Target, a thioredoxin family protein from Cytophagales, possibly one domain of a longer chain: MKKASATQPNTALRSAQSAVLLIFFMPANLNTHPHRALLTALAESIQAQFGSHLRVLQIDEVENPDVMSSFGITETPTFVLVKQGVELWRQVGICTEKVLVSLIRQHLTDNK

Starting design, an antibody Fv with heavy chain H and light chain L: VH: QVQLQESGPGLVAPSQSLSITCTVSGFPLRYYPINWVRQPPGKGLEWLGMIASDGITEYNSALKSRLSISKDNSKSQVFLKMNSLHTDDTARYYCARQRGYGFAYWGQGTTVTVSS VL: DIVLTQSPASLSASVGETVTITCRASGNVKKLLAWYQQKQGKSPQLLVYYANSLADGVPSRFSGSGSGTQYSLKINSLQPDDFGSYYCQHQYTKPTFGGGTKLEIK

The structures and binding effects described here are all computed; none has been measured in a laboratory. Numbering runs sequentially along each chain shown. Residues marked H: or L: belong to the binder, and those without a prefix belong to the target.

The site combines a strand (Trp89 to Val92), the loops around it (Glu75 to Pro77, and Gly93, Ile94 and Thr96), and two helical stretches, one around Pro34 to Leu39 and one from Lys98 to His107. It is largely greasy, with a few polar or charged points such as Glu75, Arg90, Gln91 and His107.

In the starting model the heavy chain does most of the work. H:Tyr31 and H:Ser53 hydrogen-bond along the strand, H:Tyr32 and H:Pro33 pack beside them, H:Arg97 forms a salt bridge with Glu75, and H:Tyr101 reaches Met26, Pro77 and Ile94. The light chain covers His35 and Leu38 through L:Lys30, L:Leu32 and L:Tyr50.

## Round 1: H:Tyr101

The swap is H:tyrosine 101 to threonine, in the third heavy loop. Predicted affinity is about the same, so the starting design remains the best design so far. The tyrosine packs against Met26, Pro77 and Ile94, while the threonine only grazes Ile94. The contacts alone don't explain why so much lost packing costs so little.

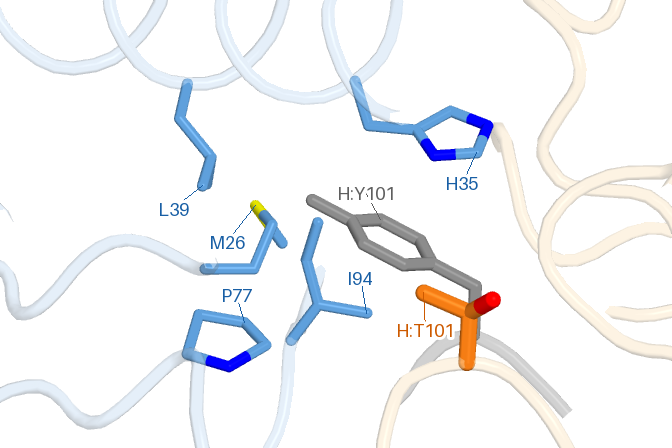
H:tyrosine 101 to threonine, old side chain gray and new one orange, with target residues Met26, His35, Leu39, Pro77 and Ile94 in blue. Only one of the repeated predictions is pictured each time, with dashes for its possible hydrogen bonds; the text goes by what most predictions agree on, which may be fewer bonds.

## Round 2: H:Ser53 and H:Asp54

Two neighbors in the second heavy loop change together: H:serine 53 to tyrosine and H:aspartate 54 to asparagine. The modelled interaction is neither clearly stronger nor weaker, and the pair is not carried forward. Ser53's side chain hydrogen-bonds to Gln91 and to the backbone of Arg90. Tyr53 instead bonds to the backbone of Leu88 and packs on Trp89, Leu103 and His107, while the binder's own backbone keeps its bond to Gln91. Asn54 loses the hydrogen bond Asp54 made to His107. Gains at one position may offset losses at the other.

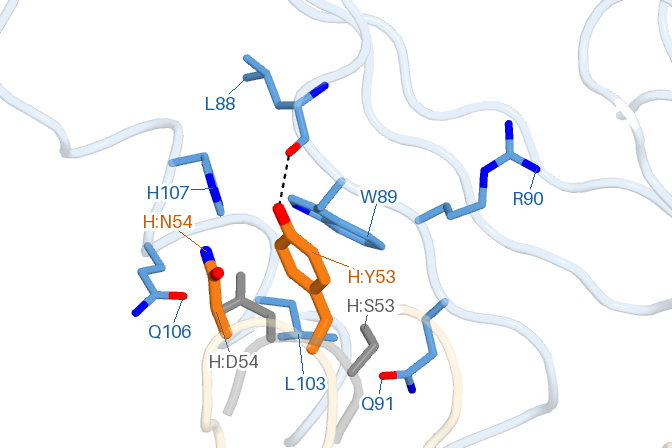
H:serine 53 to tyrosine and H:aspartate 54 to asparagine, near target residues Leu88 to Gln91, Leu103, Gln106 and His107.

## Round 3: H:Tyr32

H:tyrosine 32 to asparagine, in the first heavy loop, is predicted to diminish binding severely. The best design so far is unchanged. The tyrosine packs on Val92; with asparagine, the model no longer settles on a reliable placement. A likely reason is that a small polar side chain is a poor substitute for an aromatic ring against valine.

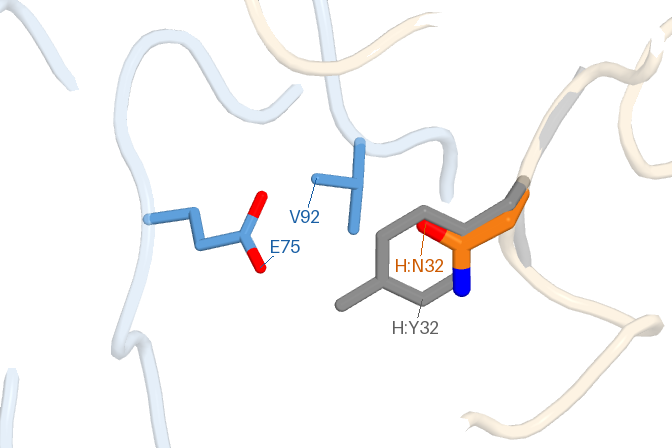
H:tyrosine 32 to asparagine, with target residues Glu75 and Val92.

## Round 4: H:Glu58

H:glutamate 58 to tyrosine gives a much lower predicted affinity, and the glutamate stays. This residue, at the far end of the second heavy loop, packs on Val99. No dependable placement emerges for the tyrosine version, so its contacts can't be compared. The bulkier ring may not fit here, though the swap also removes a negative charge.

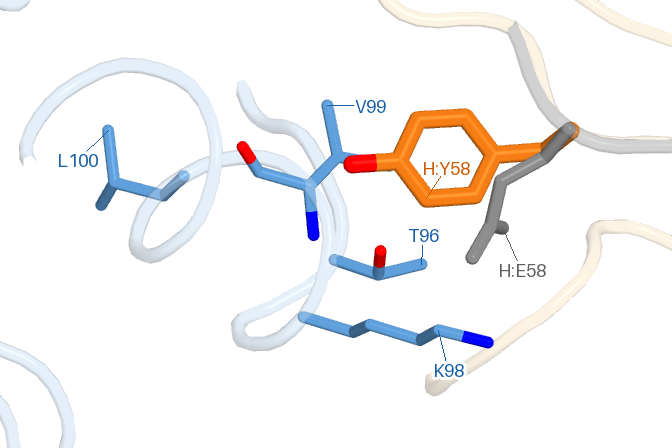
H:glutamate 58 to tyrosine, laid onto the earlier design's pose, with target residues Thr96, Lys98, Val99 and Leu100.

## Round 5: H:Ser53 and L:Tyr50

This round joins H:serine 53 to aspartate with L:tyrosine 50 to arginine, in the second light loop. Together they make the modelled interaction far weaker, and neither is kept. Ser53 holds the strand at Arg90 and Gln91, and L:Tyr50 packs on His35. The model is unsure where the double variant sits. Each swap puts a charge where there was none, which may be unwelcome, but the pair can't show which one does the harm.

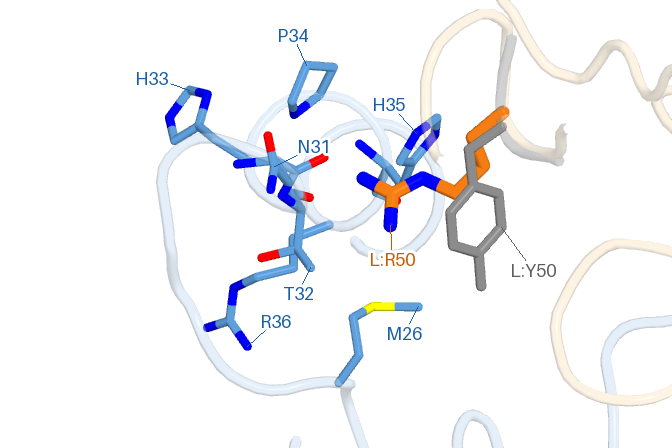
L:tyrosine 50 to arginine, laid onto the earlier design's pose, with target residues Met26 and Asn31 to Arg36.

## Round 6: H:Tyr32

With H:tyrosine 32 to threonine, predicted affinity again drops a long way, and the tyrosine stays. Its packing on Val92 has no reliable counterpart in the new model. Threonine, like asparagine, is much smaller than tyrosine and has no ring, which may be why both fare badly.

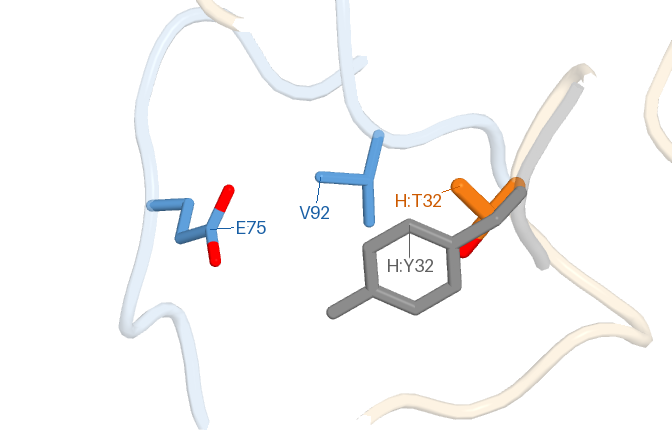
H:tyrosine 32 to threonine, with target residues Glu75 and Val92.

## Round 7: L:Tyr92

L:tyrosine 92 to arginine, in the third light loop, leaves predicted affinity about where it was, so the best design so far stands. Both side chains make only slight contact with Thr96. At such a loose edge of the interface, even a large change in chemistry may have little to act on.

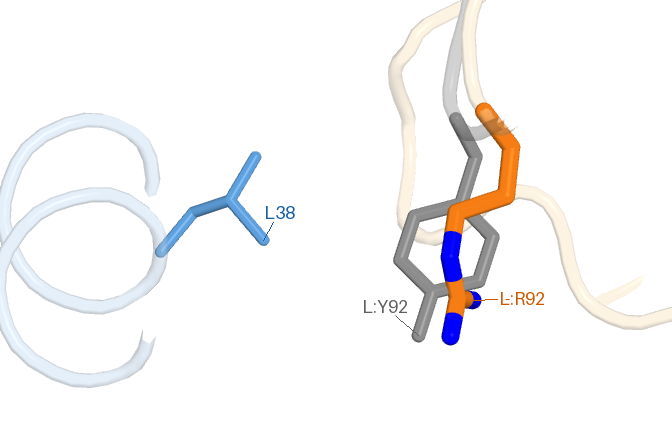
L:tyrosine 92 to arginine, with target residue Leu38.

## Round 8: H:Tyr32

H:tyrosine 32 to arginine comes out roughly level in predicted affinity and is not carried forward. Arginine still packs on Val92 and adds a salt bridge with Glu75. Its long side chain and positive charge suit these two neighbors, which may make up for the missing ring.

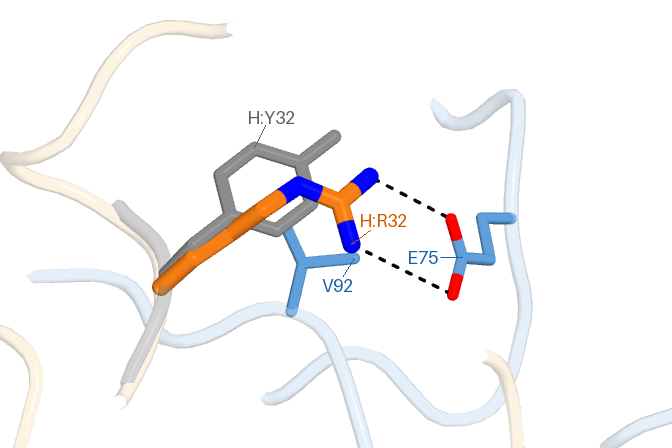
H:tyrosine 32 to arginine, with target residues Glu75 and Val92.

## Round 9: H:Glu58

H:glutamate 58 to tryptophan is predicted to diminish binding sharply, so glutamate remains. As with tyrosine here, the contact with Val99 gives way to a model without a trustworthy placement. Both replacements are bulky, uncharged aromatics, so lack of room and loss of charge both remain possible reasons.

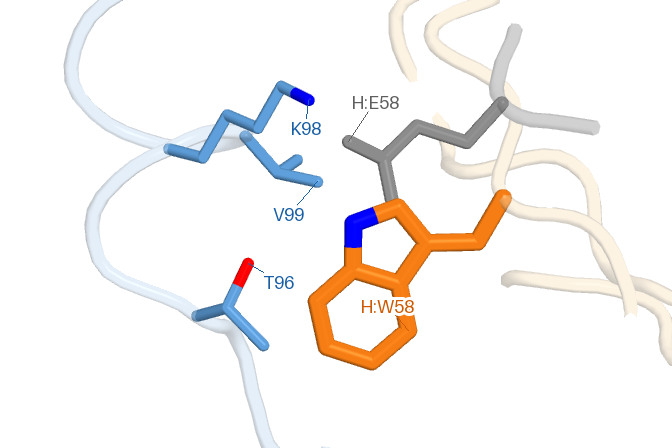
H:glutamate 58 to tryptophan, with target residues Thr96, Lys98 and Val99.

## Round 10: H:Arg99

H:arginine 99 to lysine, in the third heavy loop, is predicted to boost binding, and it becomes the best design so far. The contacts say little about why: arginine and lysine both only brush Glu75. The positive charge near that acid is preserved, but this doesn't account for the gain.

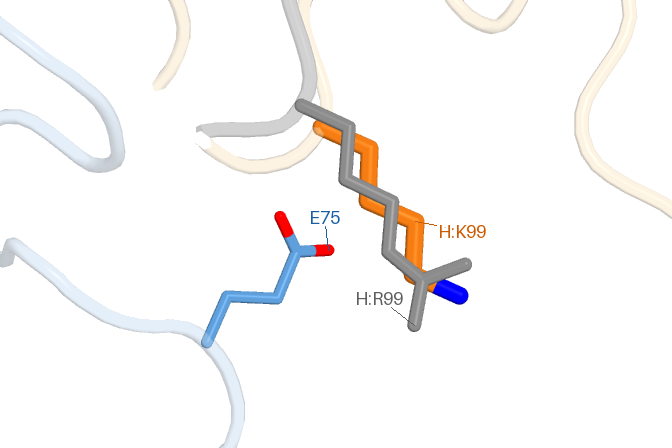
H:arginine 99 to lysine, with target residue Glu75.

## Round 11: H:Tyr32 and H:Lys99

Now H:tyrosine 32 to histidine is paired with H:lysine 99 to tyrosine. Predicted affinity is far lower, and both original residues stay. Tyr32 packs on Val92 and Lys99 lightly touches Glu75, but the double variant has no clear placement. Replacing Lys99 removes a positive charge near an acid, a plausible cost, yet the two effects can't be separated.

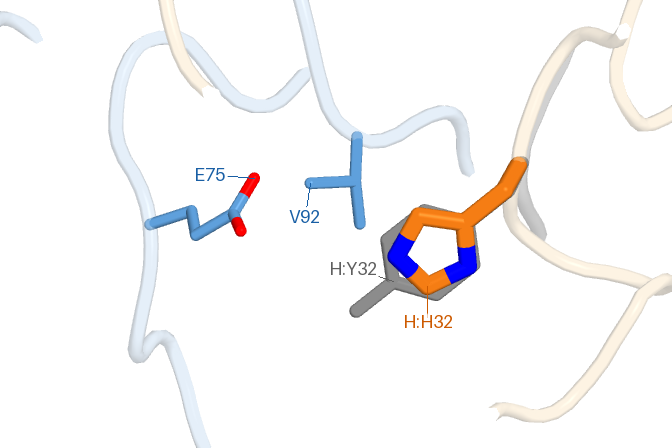
H:tyrosine 32 to histidine, with target residues Glu75 and Val92.

## Round 12: L:Tyr50

L:tyrosine 50 to phenylalanine makes the modelled interaction much stronger, and this version becomes the best design so far. The tyrosine packs on His35 alone; the phenylalanine packs on Pro34, His35 and Leu38. Losing the polar hydroxyl probably suits this greasy patch. Elsewhere, the side chain of H:Gln98 and the backbone of H:Gly100 each gain a hydrogen bond to the backbone of Ile94, so the benefit may not be purely local.

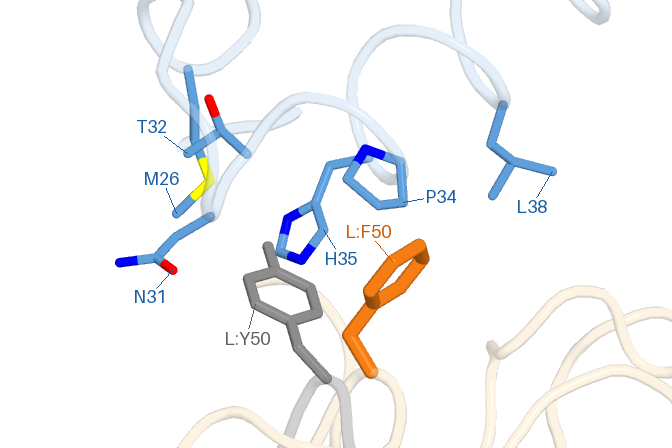
L:tyrosine 50 to phenylalanine, with target residues Met26, Asn31, Thr32, Pro34, His35 and Leu38.

## Round 13: H:Lys99 and H:Tyr101

H:lysine 99 to phenylalanine and H:tyrosine 101 to tryptophan are tried together. The pair is predicted to weaken binding greatly and is dropped. Yet the contacts grow: Phe99 packs on Glu75, where lysine only brushed it, and Trp101 adds Met26 and Leu39 to His35, Pro77 and Ile94. The contact list therefore doesn't explain the result; more packing is not always better.

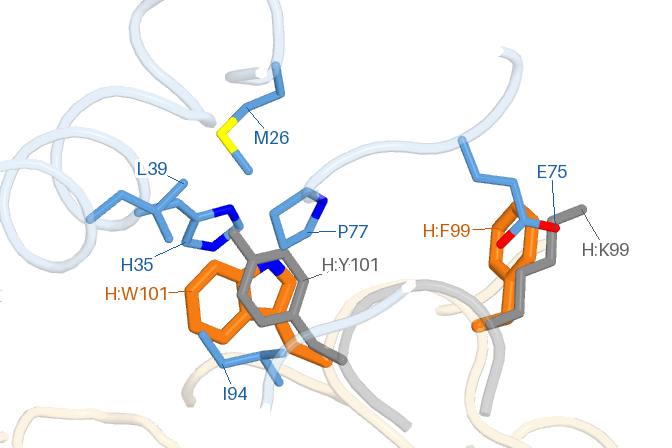
H:lysine 99 to phenylalanine and H:tyrosine 101 to tryptophan, with target residues Met26, His35, Leu39, Glu75, Pro77 and Ile94.

## Round 14: H:Tyr32 and H:Ser53

H:tyrosine 32 to methionine accompanies H:serine 53 to aspartate. Predicted affinity falls heavily, and the best design so far is unchanged. At stake are Tyr32's packing on Val92 and Ser53's hydrogen bonds to Arg90 and Gln91, and the new model places neither replacement reliably. Aspartate at 53 again appears in a failing pair, which makes it suspect without proving it is the cause.

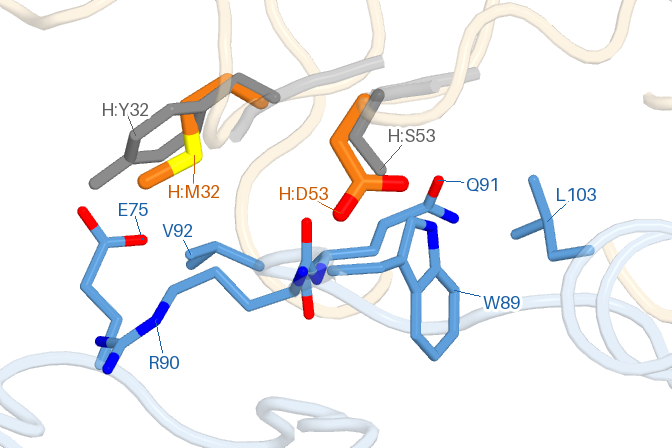
H:tyrosine 32 to methionine and H:serine 53 to aspartate, laid onto the earlier design's pose, with target residues Glu75, Trp89 to Val92 and Leu103.

## Round 15: H:Asp54 and L:Lys31

H:aspartate 54 to glutamine joins L:lysine 31 to serine, in the first light loop. Predicted affinity is higher, and both swaps carry forward in the new best design so far. Asp54 by now makes only light contacts, whereas Gln54 packs on Trp89 and Leu103. Its longer, uncharged side chain may suit those greasy neighbors better. L:Lys31 merely grazed Pro34, and L:Ser31 has no steady contact. The heavy-chain swap looks the likelier source of the gain, but no variant isolates it.

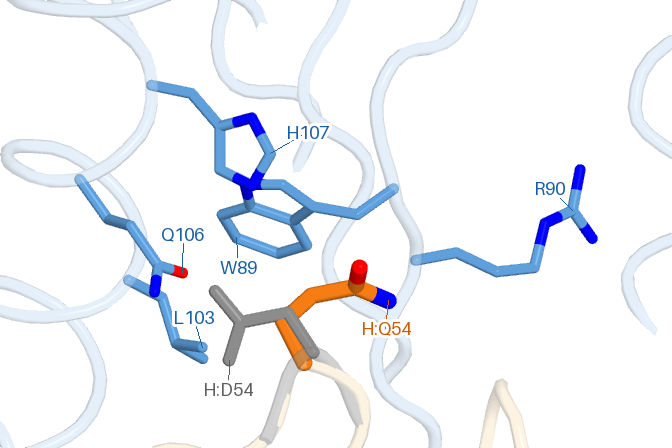
H:aspartate 54 to glutamine, with target residues Trp89, Arg90, Leu103, Gln106 and His107.

## Round 16: H:Tyr32 and H:Pro33

H:tyrosine 32 to alanine and H:proline 33 to serine go in together. The prediction shows no clear change in affinity, so the pair is left out. Ala32 loses the packing on Val92 and only grazes Gln91, while Ser33 gains a hydrogen bond to Gln91. Farther away, contacts shift both ways: H:Ile56 reaches Val99, but H:Ser53 loses its side-chain bond to Gln91. These exchanges may roughly cancel.

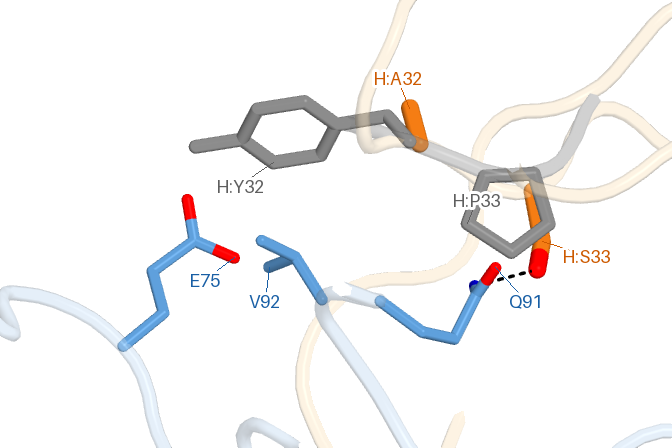
H:tyrosine 32 to alanine and H:proline 33 to serine, with target residues Glu75, Gln91 and Val92.

## Round 17: L:Phe50

L:phenylalanine 50 to histidine lowers predicted affinity, and phenylalanine stays. Histidine keeps the packing on His35 but loses Pro34 and Leu38. It is still aromatic but more polar, which probably suits this greasy pocket less well.

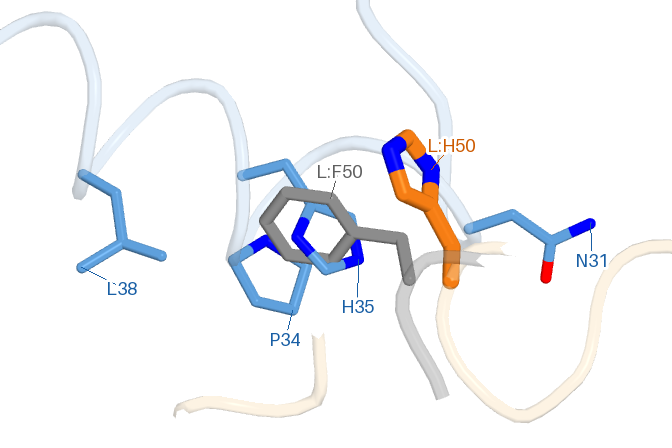
L:phenylalanine 50 to histidine, with target residues Asn31, Pro34, His35 and Leu38.

## Round 18: H:Tyr32

H:tyrosine 32 to phenylalanine leaves the modelled interaction about as strong as before, and tyrosine is retained. Both rings pack on Val92, so the hydroxyl seems to matter little here.

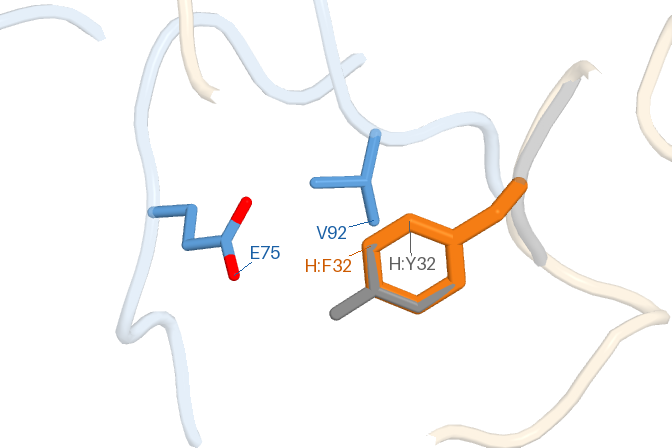
H:tyrosine 32 to phenylalanine, with target residues Glu75 and Val92.

## The design that stands

The overall best is the version from round 15. It differs from the start by H:Asp54 to Gln, H:Arg99 to Lys, L:Lys31 to Ser and L:Tyr50 to Phe, and its predicted affinity is far higher than the starting design's.

Final design: VH: QVQLQESGPGLVAPSQSLSITCTVSGFPLRYYPINWVRQPPGKGLEWLGMIASQGITEYNSALKSRLSISKDNSKSQVFLKMNSLHTDDTARYYCARQKGYGFAYWGQGTTVTVSS VL: DIVLTQSPASLSASVGETVTITCRASGNVKSLLAWYQQKQGKSPQLLVYFANSLADGVPSRFSGSGSGTQYSLKINSLQPDDFGSYYCQHQYTKPTFGGGTKLEIK

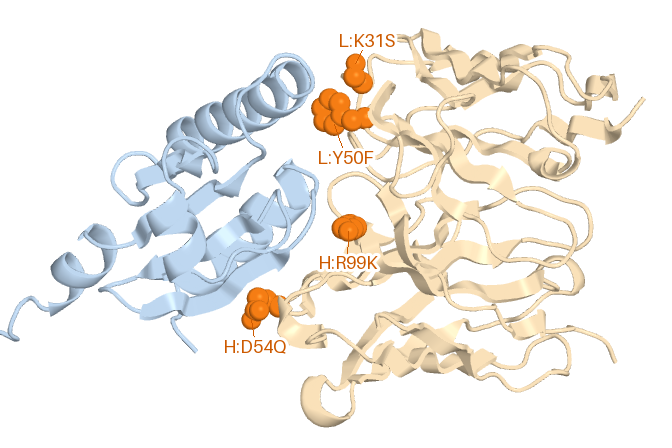
The whole final complex, target pale blue and binder pale orange, with the four side chains that differ from the start as orange spheres.

## What this target wants from a binder

The clearest lesson is at L:50, which faces Pro34, His35 and Leu38. The predictions favor a greasy aromatic there: phenylalanine beats both tyrosine and histidine. Arginine appears only in a failing pair, so it is doubtful rather than excluded.

Against the strand, H:32 does well with a side chain that can cover Val92. Tyrosine, phenylalanine and arginine are predicted to be about equal, while asparagine and threonine are much worse. Histidine and methionine fail only in company, and alanine holds level alongside a change at H:33, so size alone is not the rule.

At H:53, serine's hydrogen bonds to Arg90 and Gln91 are worth keeping. Tyrosine is tolerated in a pair, and aspartate is best avoided, since both pairs containing it do badly. At H:54, glutamine packing on Trp89 and Leu103 is favored, with the caveat that it arrived with a second swap. H:58 should stay glutamate beside Val99, as large aromatics there are predicted to be very costly.

Near Glu75, H:Arg97 provides a salt bridge in both the first and last models, though it was never varied. Lysine is the best residue seen at H:99, and the aromatics tried there appear only in failing pairs. H:101 tolerated threonine in the starting design, so its packing may matter less than it looks, and tryptophan there brought no benefit in its one pairing. Positions that only graze the target, such as L:92, offer little leverage. Overall, the predictions favor greasy contact on the Pro34 to Leu38 helix, hydrogen bonds along the strand and positive charge by Glu75, and they warn against judging a swap by its contact count alone.